Biochemist: The target is the twitching motility two-component system response regulator PilH, from unclassified Massilia.

Target sequence: MASQKILVVDDSASQRMLVAALLTQEGHQVIMACDGEEAVRLSKSELPDLIIMDIVMPGLNGFQATRAITSDEATWHIPVILLTSKDMDSDRVWALRQGATAFMNKPLNHSALLELVNTLA

Starting nanobody, numbered sequentially: QVQLVESGGGLVQAGGSLRLSCAASGFTIELSVMAWYRQAPGKEREWVAAISVFNGVTKYADSVKGRFTISRDNAKNTVYLQMNSLKPEDTAVYYCYVFYNGSYWGQGTQVTVSA

Predicted structure:
Amino acid sequence: MASQKILVVDDSASQRMLVAALLTQEGHQVIMACDGEEAVRLSKSELPDLIIMDIVMPGLNGFQATRAITSDEATWHIPVILLTSKDMDSDRVWALRQGATAFMNKPLNHSALLELVNTLA
Amino acid sequence: QVQLVESGGGLVQAGGSLRLSCAASGFTIELSVMAWYRQAPGKEREWVAAISVFNGVTKYADSVKGRFTISRDNAKNTVYLQMNSLKPEDTAVYYCYVFYNGSYWGQGTQVTVSA
């Protein structure tokens, strides 16, 4: 279980903090962003090992931020887990075509998230 | 209903080869994260290999790099682990892992490599 540097992106402070606490308890270093623009910027400056990104955010949304990250020469290799509040299976293919590595529904199953992080990092 | 059925384990001499299979139903493996893990007696389960969605980018643990190959057959909805140049240290129960809206684990298949 290697310690990873994980960027958590969510415009909801409570949800962002929940995910960050879960990962910190597993020994990971967590950096946080509150919107998609900050996520893109931090992905370049911090070069995290993994990004966990909420889809629905004002401004640059999670799909758009993922595309920006996966299209950039400096960050394209970083795996991105996209989170959604509702099960839109049609969006799964589109999310993965934006370059996301995985797509996960809320509410989060904590053990499943930790297992996925371990598999991708 | 997601189901994973593993096969292909067995007893083999050091230097030998085995191919593990993990047949999946209830989802499309191309849209899933697929991996192999293993657990030796008295040890914690460890990651072995993973294959990414769509483009099929593969990753391997250092201990198996160059010897093991993960692959998938989308038509058969099956992921494989080709294990070559097997060593006694590879002895373990091998588990198929899938993430599709949740984590799913196979039942495990025993691989035993005799000296």

Structural biologist: All structures and outcomes here come from computation, not from measurement.

Biochemist: What does M34->V/N55->S/V57->R/G102->N do to the binder?

Structural biologist: M34, N55 and V57 make no lasting contact, and G102 only grazes target A112. Predicted affinity increases, and this variant becomes the baseline. R57 now lies against target W76, N102 brushes target N109 and A112, and binder K59 gains a hydrogen bond to the target's A121 backbone. Arginine's reach toward an aromatic ring may help, though no mutation is tested alone.

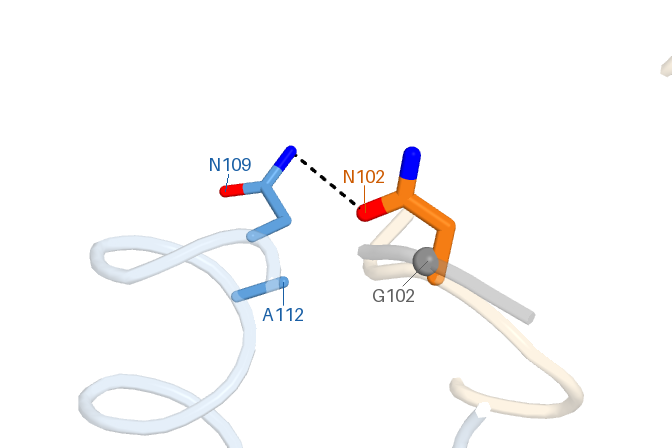
G102->N near target N109 and A112, with the old side chain gray, the new one orange and target residues blue. Each close-up shows one of several predicted models, with close polar atoms joined by dashes; the discussion ignores those that don't recur across predictions.

Biochemist: And V33->T/Y100->N?

Structural biologist: V33 sits against target T101, L116 and L120, while Y100 hydrogen-bonds through its backbone to target R92. The pair is computed to be unfavorable. T33 keeps both leucines and bonds to the target's T101 backbone, and N100 bonds to R92. Those bonds may not repay the cost of putting a hydroxyl beside leucines or removing a ring.

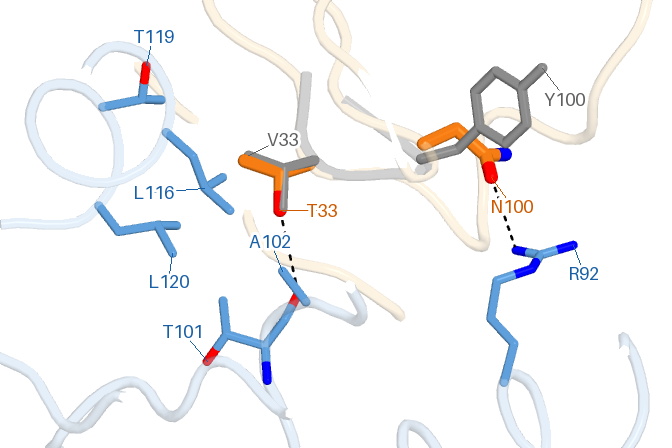
V33->T/Y100->N with target R92, T101, L116 and L120.

Biochemist: How about F54->I/Y97->W/N102->D/S103->D?

Structural biologist: F54 covers target L96 and R97, and N102 skims target N109 and A112. Y97 lies along target E115 and T119 and bonds to the L116 backbone. S103 bonds to target E115 and the A112 backbone. The predicted loss is large, with no reliable binding arrangement. The new aspartates might repel E115, and tryptophan lacks tyrosine's hydroxyl.

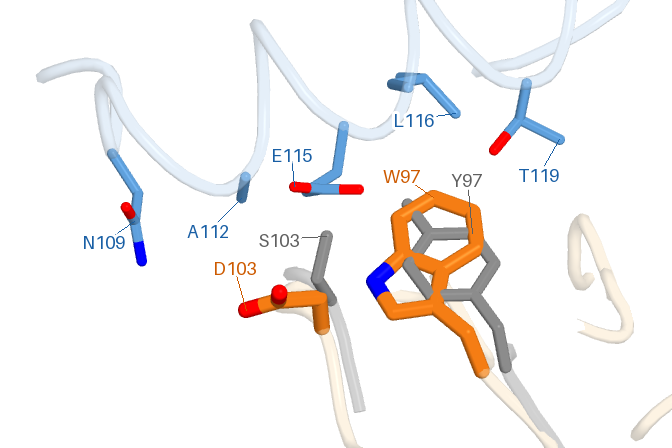
Y97->W/S103->D beside target A112, E115, L116 and T119.

Biochemist: What happens with L31->I/V33->E/R57->M/N101->Y?

Structural biologist: L31 touches target L96, V33 the patch around L116 and L120, and R57 target W76. N101 lightly meets target R92 and F103 through N105. This variant is predicted to bind far more weakly and cannot be placed with confidence. Burying glutamate against leucines is one plausible cause.

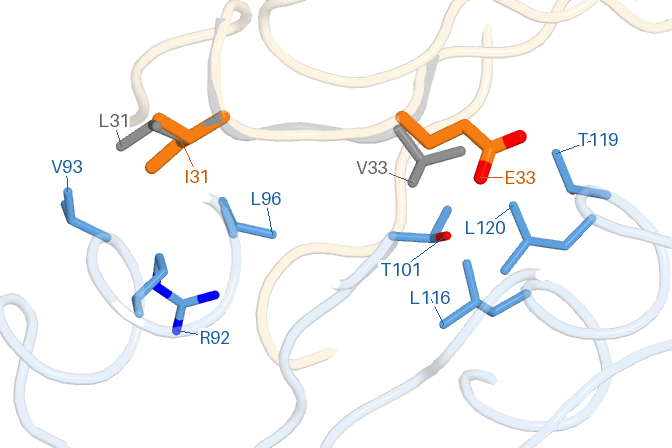
V33->E/L31->I overlaid on the earlier design's pose, with target L96, L116 and L120.

Biochemist: And F99->L/S103->N, both in CDR3?

Structural biologist: F99 rests on target A102, M104 and L116, and S103 bonds to target A112 and E115. Predicted affinity decreases sharply, and the modelled complex is uncertain. Leucine may fill that hydrophobic surface less well than a flat ring, or asparagine may be too long for serine's place.

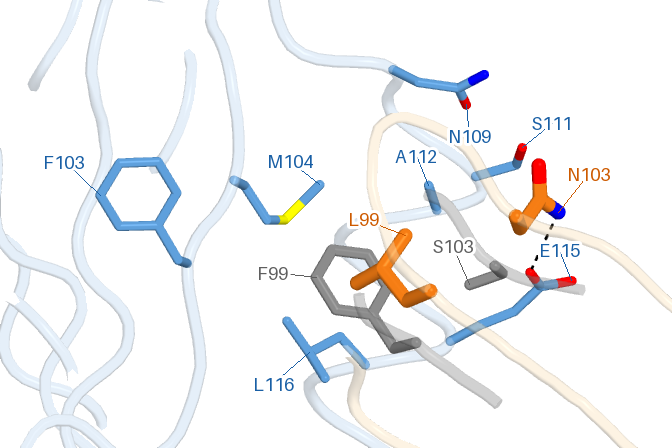
F99->L/S103->N near target M104, A112, E115 and L116.

Biochemist: What about S52->V/V53->L/F54->N in CDR2?

Structural biologist: S52 has no regular partner, V53 touches target L96, and F54 spans L96 and R97. The combination is predicted to be beneficial and is the new baseline. V52 meets target T101, L53 loses contact, and N54 bonds to the target's L96 and A100 backbones. Binder W47 and R57 gain bonds to the backbones of target T119 and H77, respectively. The loop seems to settle differently, so the credit is shared.

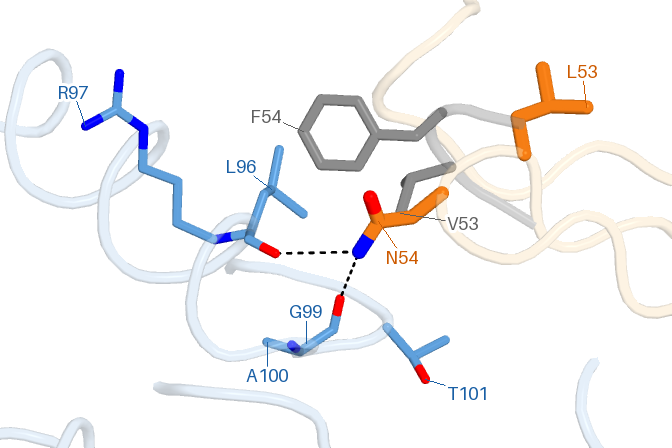
F54->N/V53->L beside target L96, R97, A100 and T101.

Biochemist: How does L31->F/V33->L/F99->W/N101->D fare?

Structural biologist: L31 contacts target L96, V33 target L116 and L120, and F99 the surface around target M104. N101 now hydrogen-bonds to target N105. The set is computed to be strongly unfavorable. W99 adds a bond to the target's F103 backbone, but L33 slips from L116 toward T119 and D101 loses N105. Several CDR2 contacts also go, suggesting that the larger side chains displace the binder.

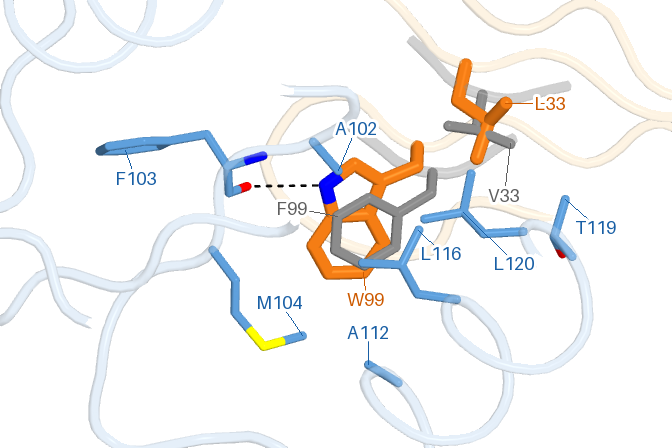
F99->W/V33->L with target F103, M104, L116, T119 and L120.

Biochemist: And Y100->A/N102->F?

Structural biologist: Y100 leans on target R92, and N102 lies at the edge of target N109 and A112. There is a large predicted loss, and no trustworthy complex emerges. Alanine gives up the ring against arginine, while phenylalanine may be too bulky at 102.

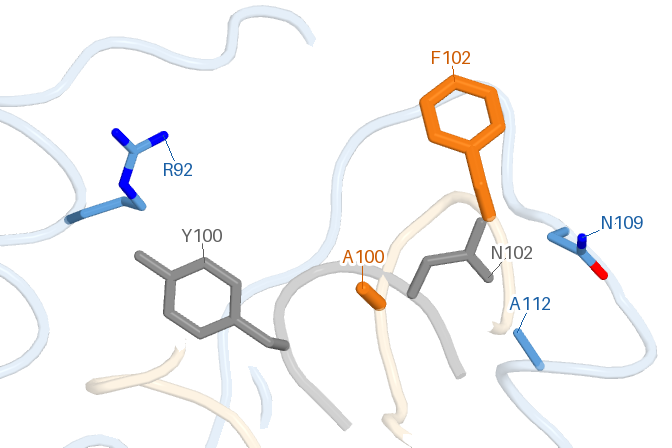
Y100->A/N102->F near target R92, N109 and A112.

Biochemist: What comes of V52->L/N54->Y/Y100->K?

Structural biologist: V52 touches target T101, N54 bonds to the target's L96 and A100 backbones, and Y100 rests on R92. This is predicted to be neutral, so the baseline stays. L52 keeps T101, Y54 covers target L96 and R97, and K100 only brushes target R92 and F103. Ring contact at 54 may offset what is lost elsewhere.

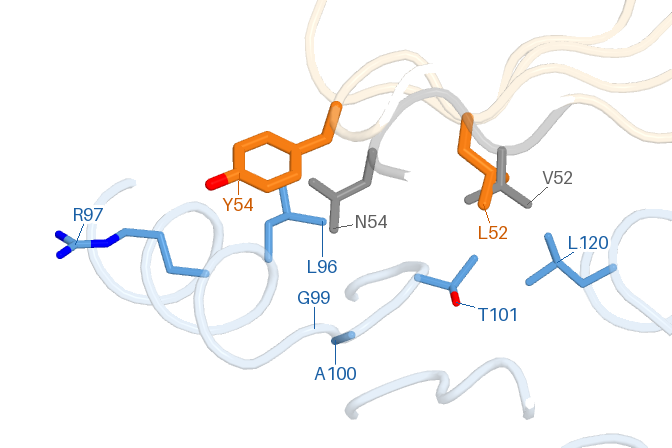
N54->Y/V52->L beside target L96, R97 and T101.

Biochemist: And A35->H/V52->S/F99->L?

Structural biologist: A35 just reaches target T119, V52 meets target T101, and F99 lies on the M104 and L116 surface. Predicted affinity decreases steeply, leaving the binder's placement unresolved. Leucine at 99 again accompanies a loss, but crowding by H35 or the smaller, polar S52 could also contribute.

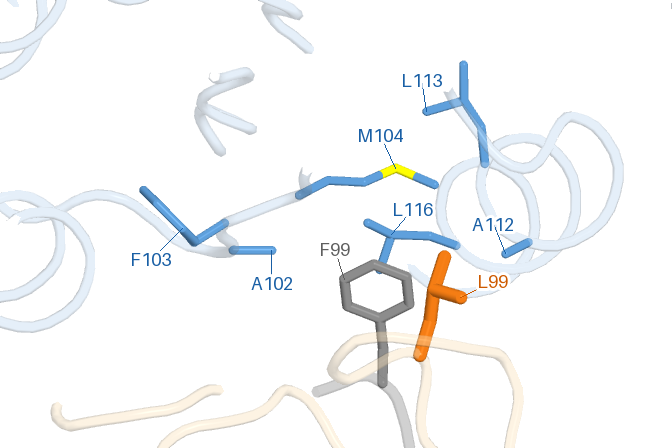
F99->L overlaid on the earlier design's pose, with target A102, M104 and L116.

Biochemist: How about V52->I/F99->H?

Structural biologist: V52 contacts target T101, and F99 target A102, M104, A112 and L116. Predicted affinity is essentially unchanged, and the baseline stands. I52 also reaches target L120. H99 keeps M104 and L116 and bonds to the target's F103 backbone. A ring of similar size can apparently substitute here.

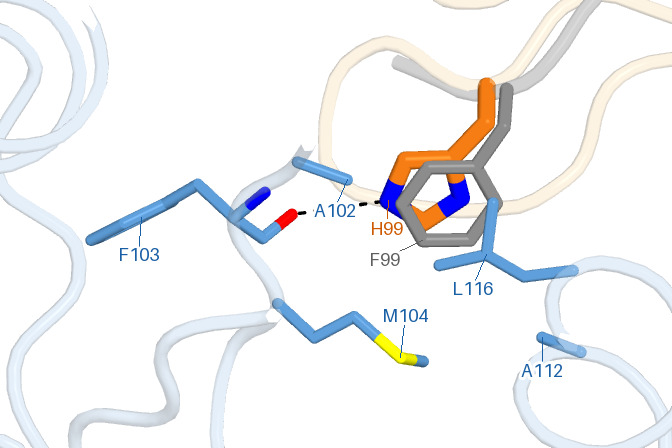
F99->H with target F103, M104 and L116.

Biochemist: What does V52->A/Y97->D/S103->Y do?

Structural biologist: V52 sits on target T101, while Y97 and S103 both engage the target helix carrying E115. The variant is computed to be highly unfavorable, with no dependable structure for the complex. Aspartate would put a negative charge near E115, and tyrosine may not fit where serine did.

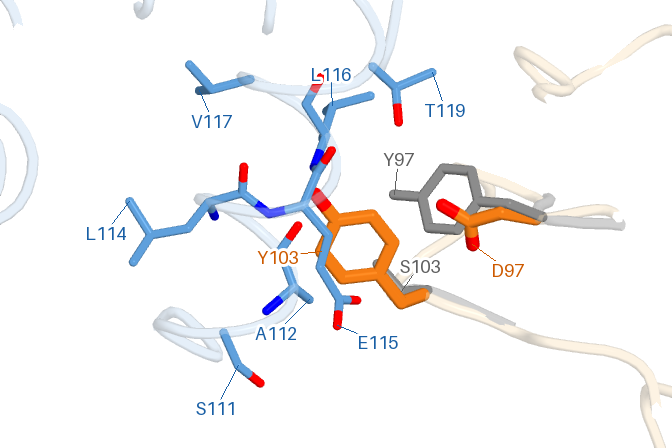
S103->Y/Y97->D overlaid on the earlier design's pose, with target A112, E115, L116 and T119.

Biochemist: And A35->L/V52->I/Y97->F/Y100->T?

Structural biologist: A35 grazes target T119, V52 meets target T101, Y97 bonds to the target's L116 backbone, and Y100 lies on R92. It is predicted to bind much more weakly, and its position is uncertain. I52 appeared in a neutral variant, so I suspect the others, particularly the missing hydroxyl at 97 or added bulk at 35.

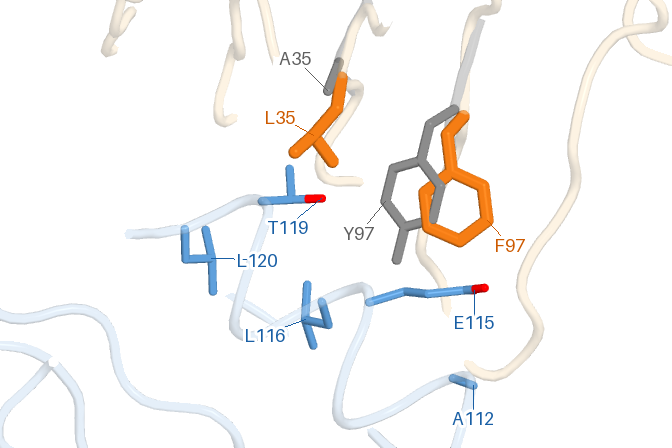
Y97->F/A35->L overlaid on the earlier design's pose, with target E115, L116 and T119.

Biochemist: What about V33->Y/K59->W/Y100->E?

Structural biologist: V33 nestles against target L116 and L120, K59 bonds to the target's A121 backbone, and Y100 contacts R92. These are predicted to be severely deleterious, and no convincing arrangement is found. Tyrosine may overfill valine's space, and any attraction between E100 and R92 does not rescue the variant.

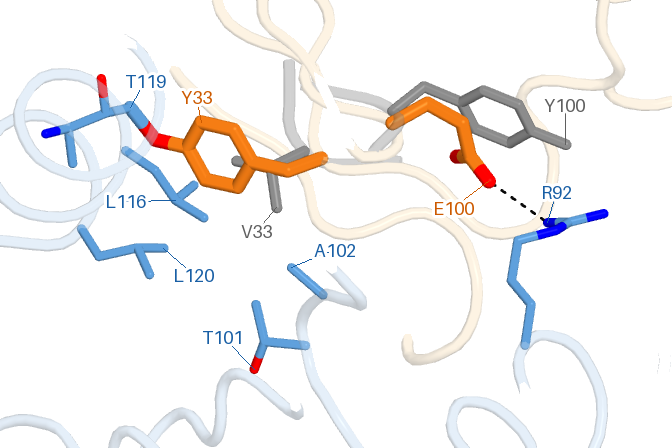
V33->Y/Y100->E near target R92, L116 and L120.

Biochemist: And A35->V/N54->F/S103->Y?

Structural biologist: A35 is just within reach of target T119, N54 bonds to the target's L96 and A100 backbones, and S103 to target A112 and E115. The predicted loss is large. F54 touches L96, and Y103 touches A112 without serine's bonds. Binder Y37 also loses its bonds to target N118 and T119, so bulk at 35 or 103 may shift the framework against this helix.

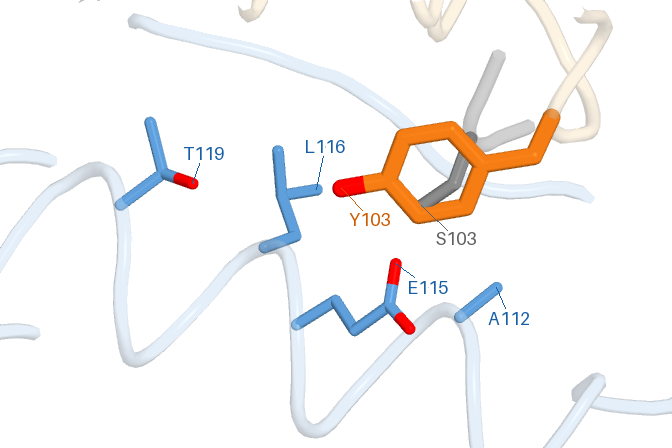
S103->Y beside target A112, E115, L116 and T119.

Biochemist: How does Y97->N/S103->R turn out?

Structural biologist: Y97 lies across target E115 and T119, and S103 bonds to E115 and the A112 backbone. Predicted affinity decreases greatly, with no credible placement. Arginine complements E115 in charge, but a close fit probably matters more, and asparagine cannot match tyrosine's reach.

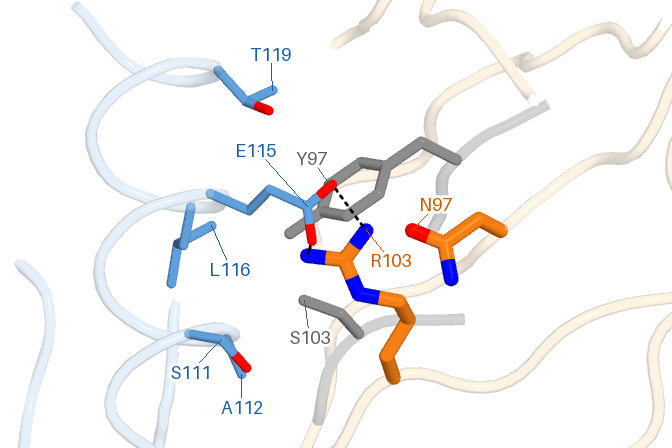
S103->R/Y97->N with target A112, E115, L116 and T119.

Biochemist: And L31->P/N102->Y?

Structural biologist: L31 rests on target L96, and N102 skims target N109 and A112. The pair is computed to be very unfavorable. Yet P31 touches target R92, A95 and L96, and Y102 lies more fully on N109 and A112. Those contacts do not explain the loss. Proline may distort CDR1, and binder W47 and R57 lose their bonds to the target backbone.

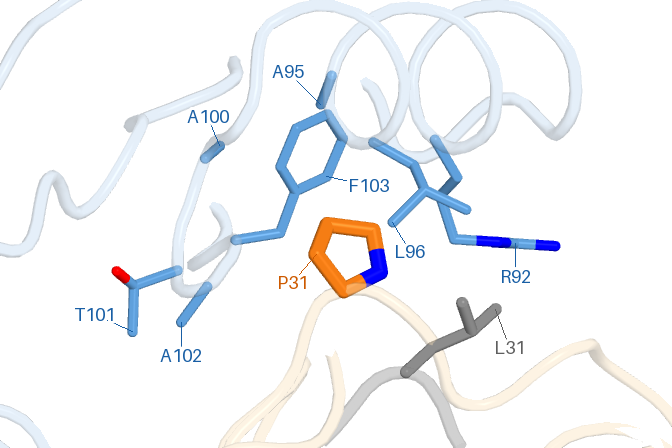
L31->P near target R92, A95 and L96.

Biochemist: What follows from V52->T/N54->F/F99->H/Y100->D?

Structural biologist: V52 meets target T101, N54 the target's L96 and A100 backbones, F99 the M104 surface, and Y100 target R92. This variant is predicted to bind more weakly. T52 keeps T101, F54 touches L96, and H99 again bonds to the target's F103 backbone. D100 hardly reaches R92, so a short acid seems a poor replacement for the ring, although the other mutations cloud that reading.

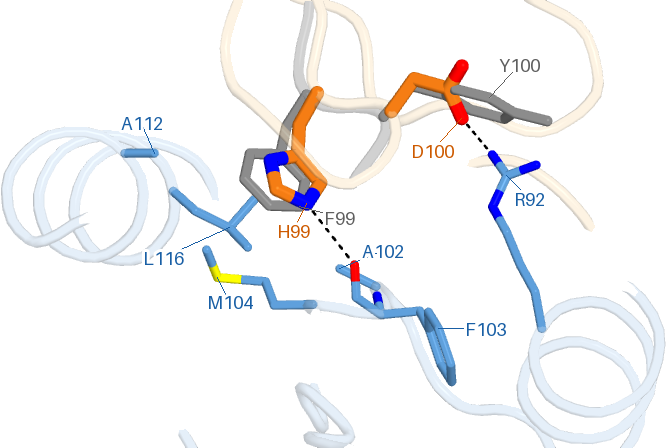
F99->H/Y100->D with target R92, F103, M104 and L116.

Biochemist: And T28->D/N54->F?

Structural biologist: T28 has no persistent contact, and N54 bonds to the target's L96 and A100 backbones. The result is a predicted gain, and both mutations are kept. F54 covers target L96 and R97, and binder L31 picks up target V93. D28 stays out of contact, but its effect cannot be separated. The restored ring probably suits the leucine and the arginine's aliphatic stem, in which case the earlier losses with F54 reflect its companion mutations.

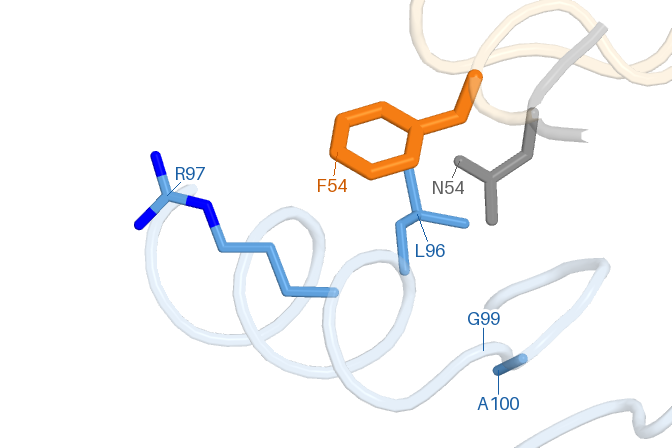
N54->F beside target L96, R97 and A100.

Biochemist: Which design is best overall?

Structural biologist: That last variant, which is predicted to bind far more tightly than the start and has a confidently modelled interface. It carries T28->D/M34->V/S52->V/V53->L/N55->S/V57->R/G102->N, with position 54 back to phenylalanine.

Final sequence: QVQLVESGGGLVQAGGSLRLSCAASGFDIELSVVAWYRQAPGKEREWVAAIVLFSGRTKYADSVKGRFTISRDNAKNTVYLQMNSLKPEDTAVYYCYVFYNNSYWGQGTQVTVSA

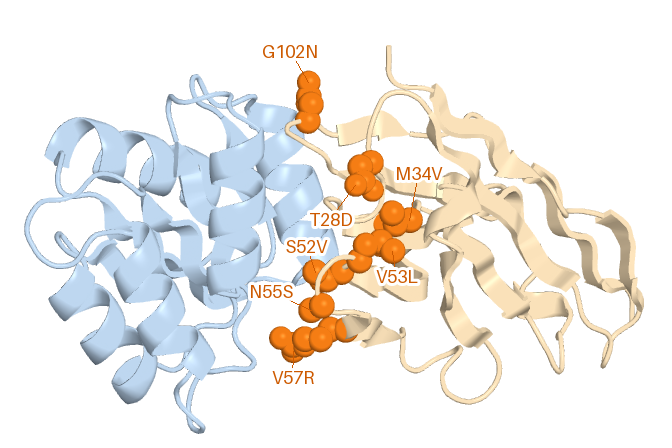
The final complex, with the target pale blue, the binder pale orange and side chains that differ from the start as orange spheres.

Biochemist: What does this target want from a binder?

Structural biologist: The predictions favor a close fit along the target helix from A112 to L120. Binder Y97 and the small, polar S103 sit there, supported by hydrogen bonds from framework Y37 to target N118 and T119 and from W105 to target E115. Valine at 33 and alanine at 35 suit this face. Every variant changing 33, 35, 97 or 103 shows a predicted loss, though always with other mutations present.

At 99 they favor a medium-sized ring against target M104 and L116, phenylalanine or possibly histidine. The target helix from R92 to R97 takes binder L31, F54 and Y100, although asparagine or tyrosine can serve at 54. Around the rim, they favor an aliphatic residue at 52 against target T101, arginine at 57 near target W76 and H77, and asparagines at 101 and 102 beside target N105 and N109.

They disfavor extra bulk at 33, 35, 102 and 103, acids near target E115, and polar side chains against the target's L116 and L120. An opposite charge or an added hydrogen bond does not appear to make up for a poorer fit.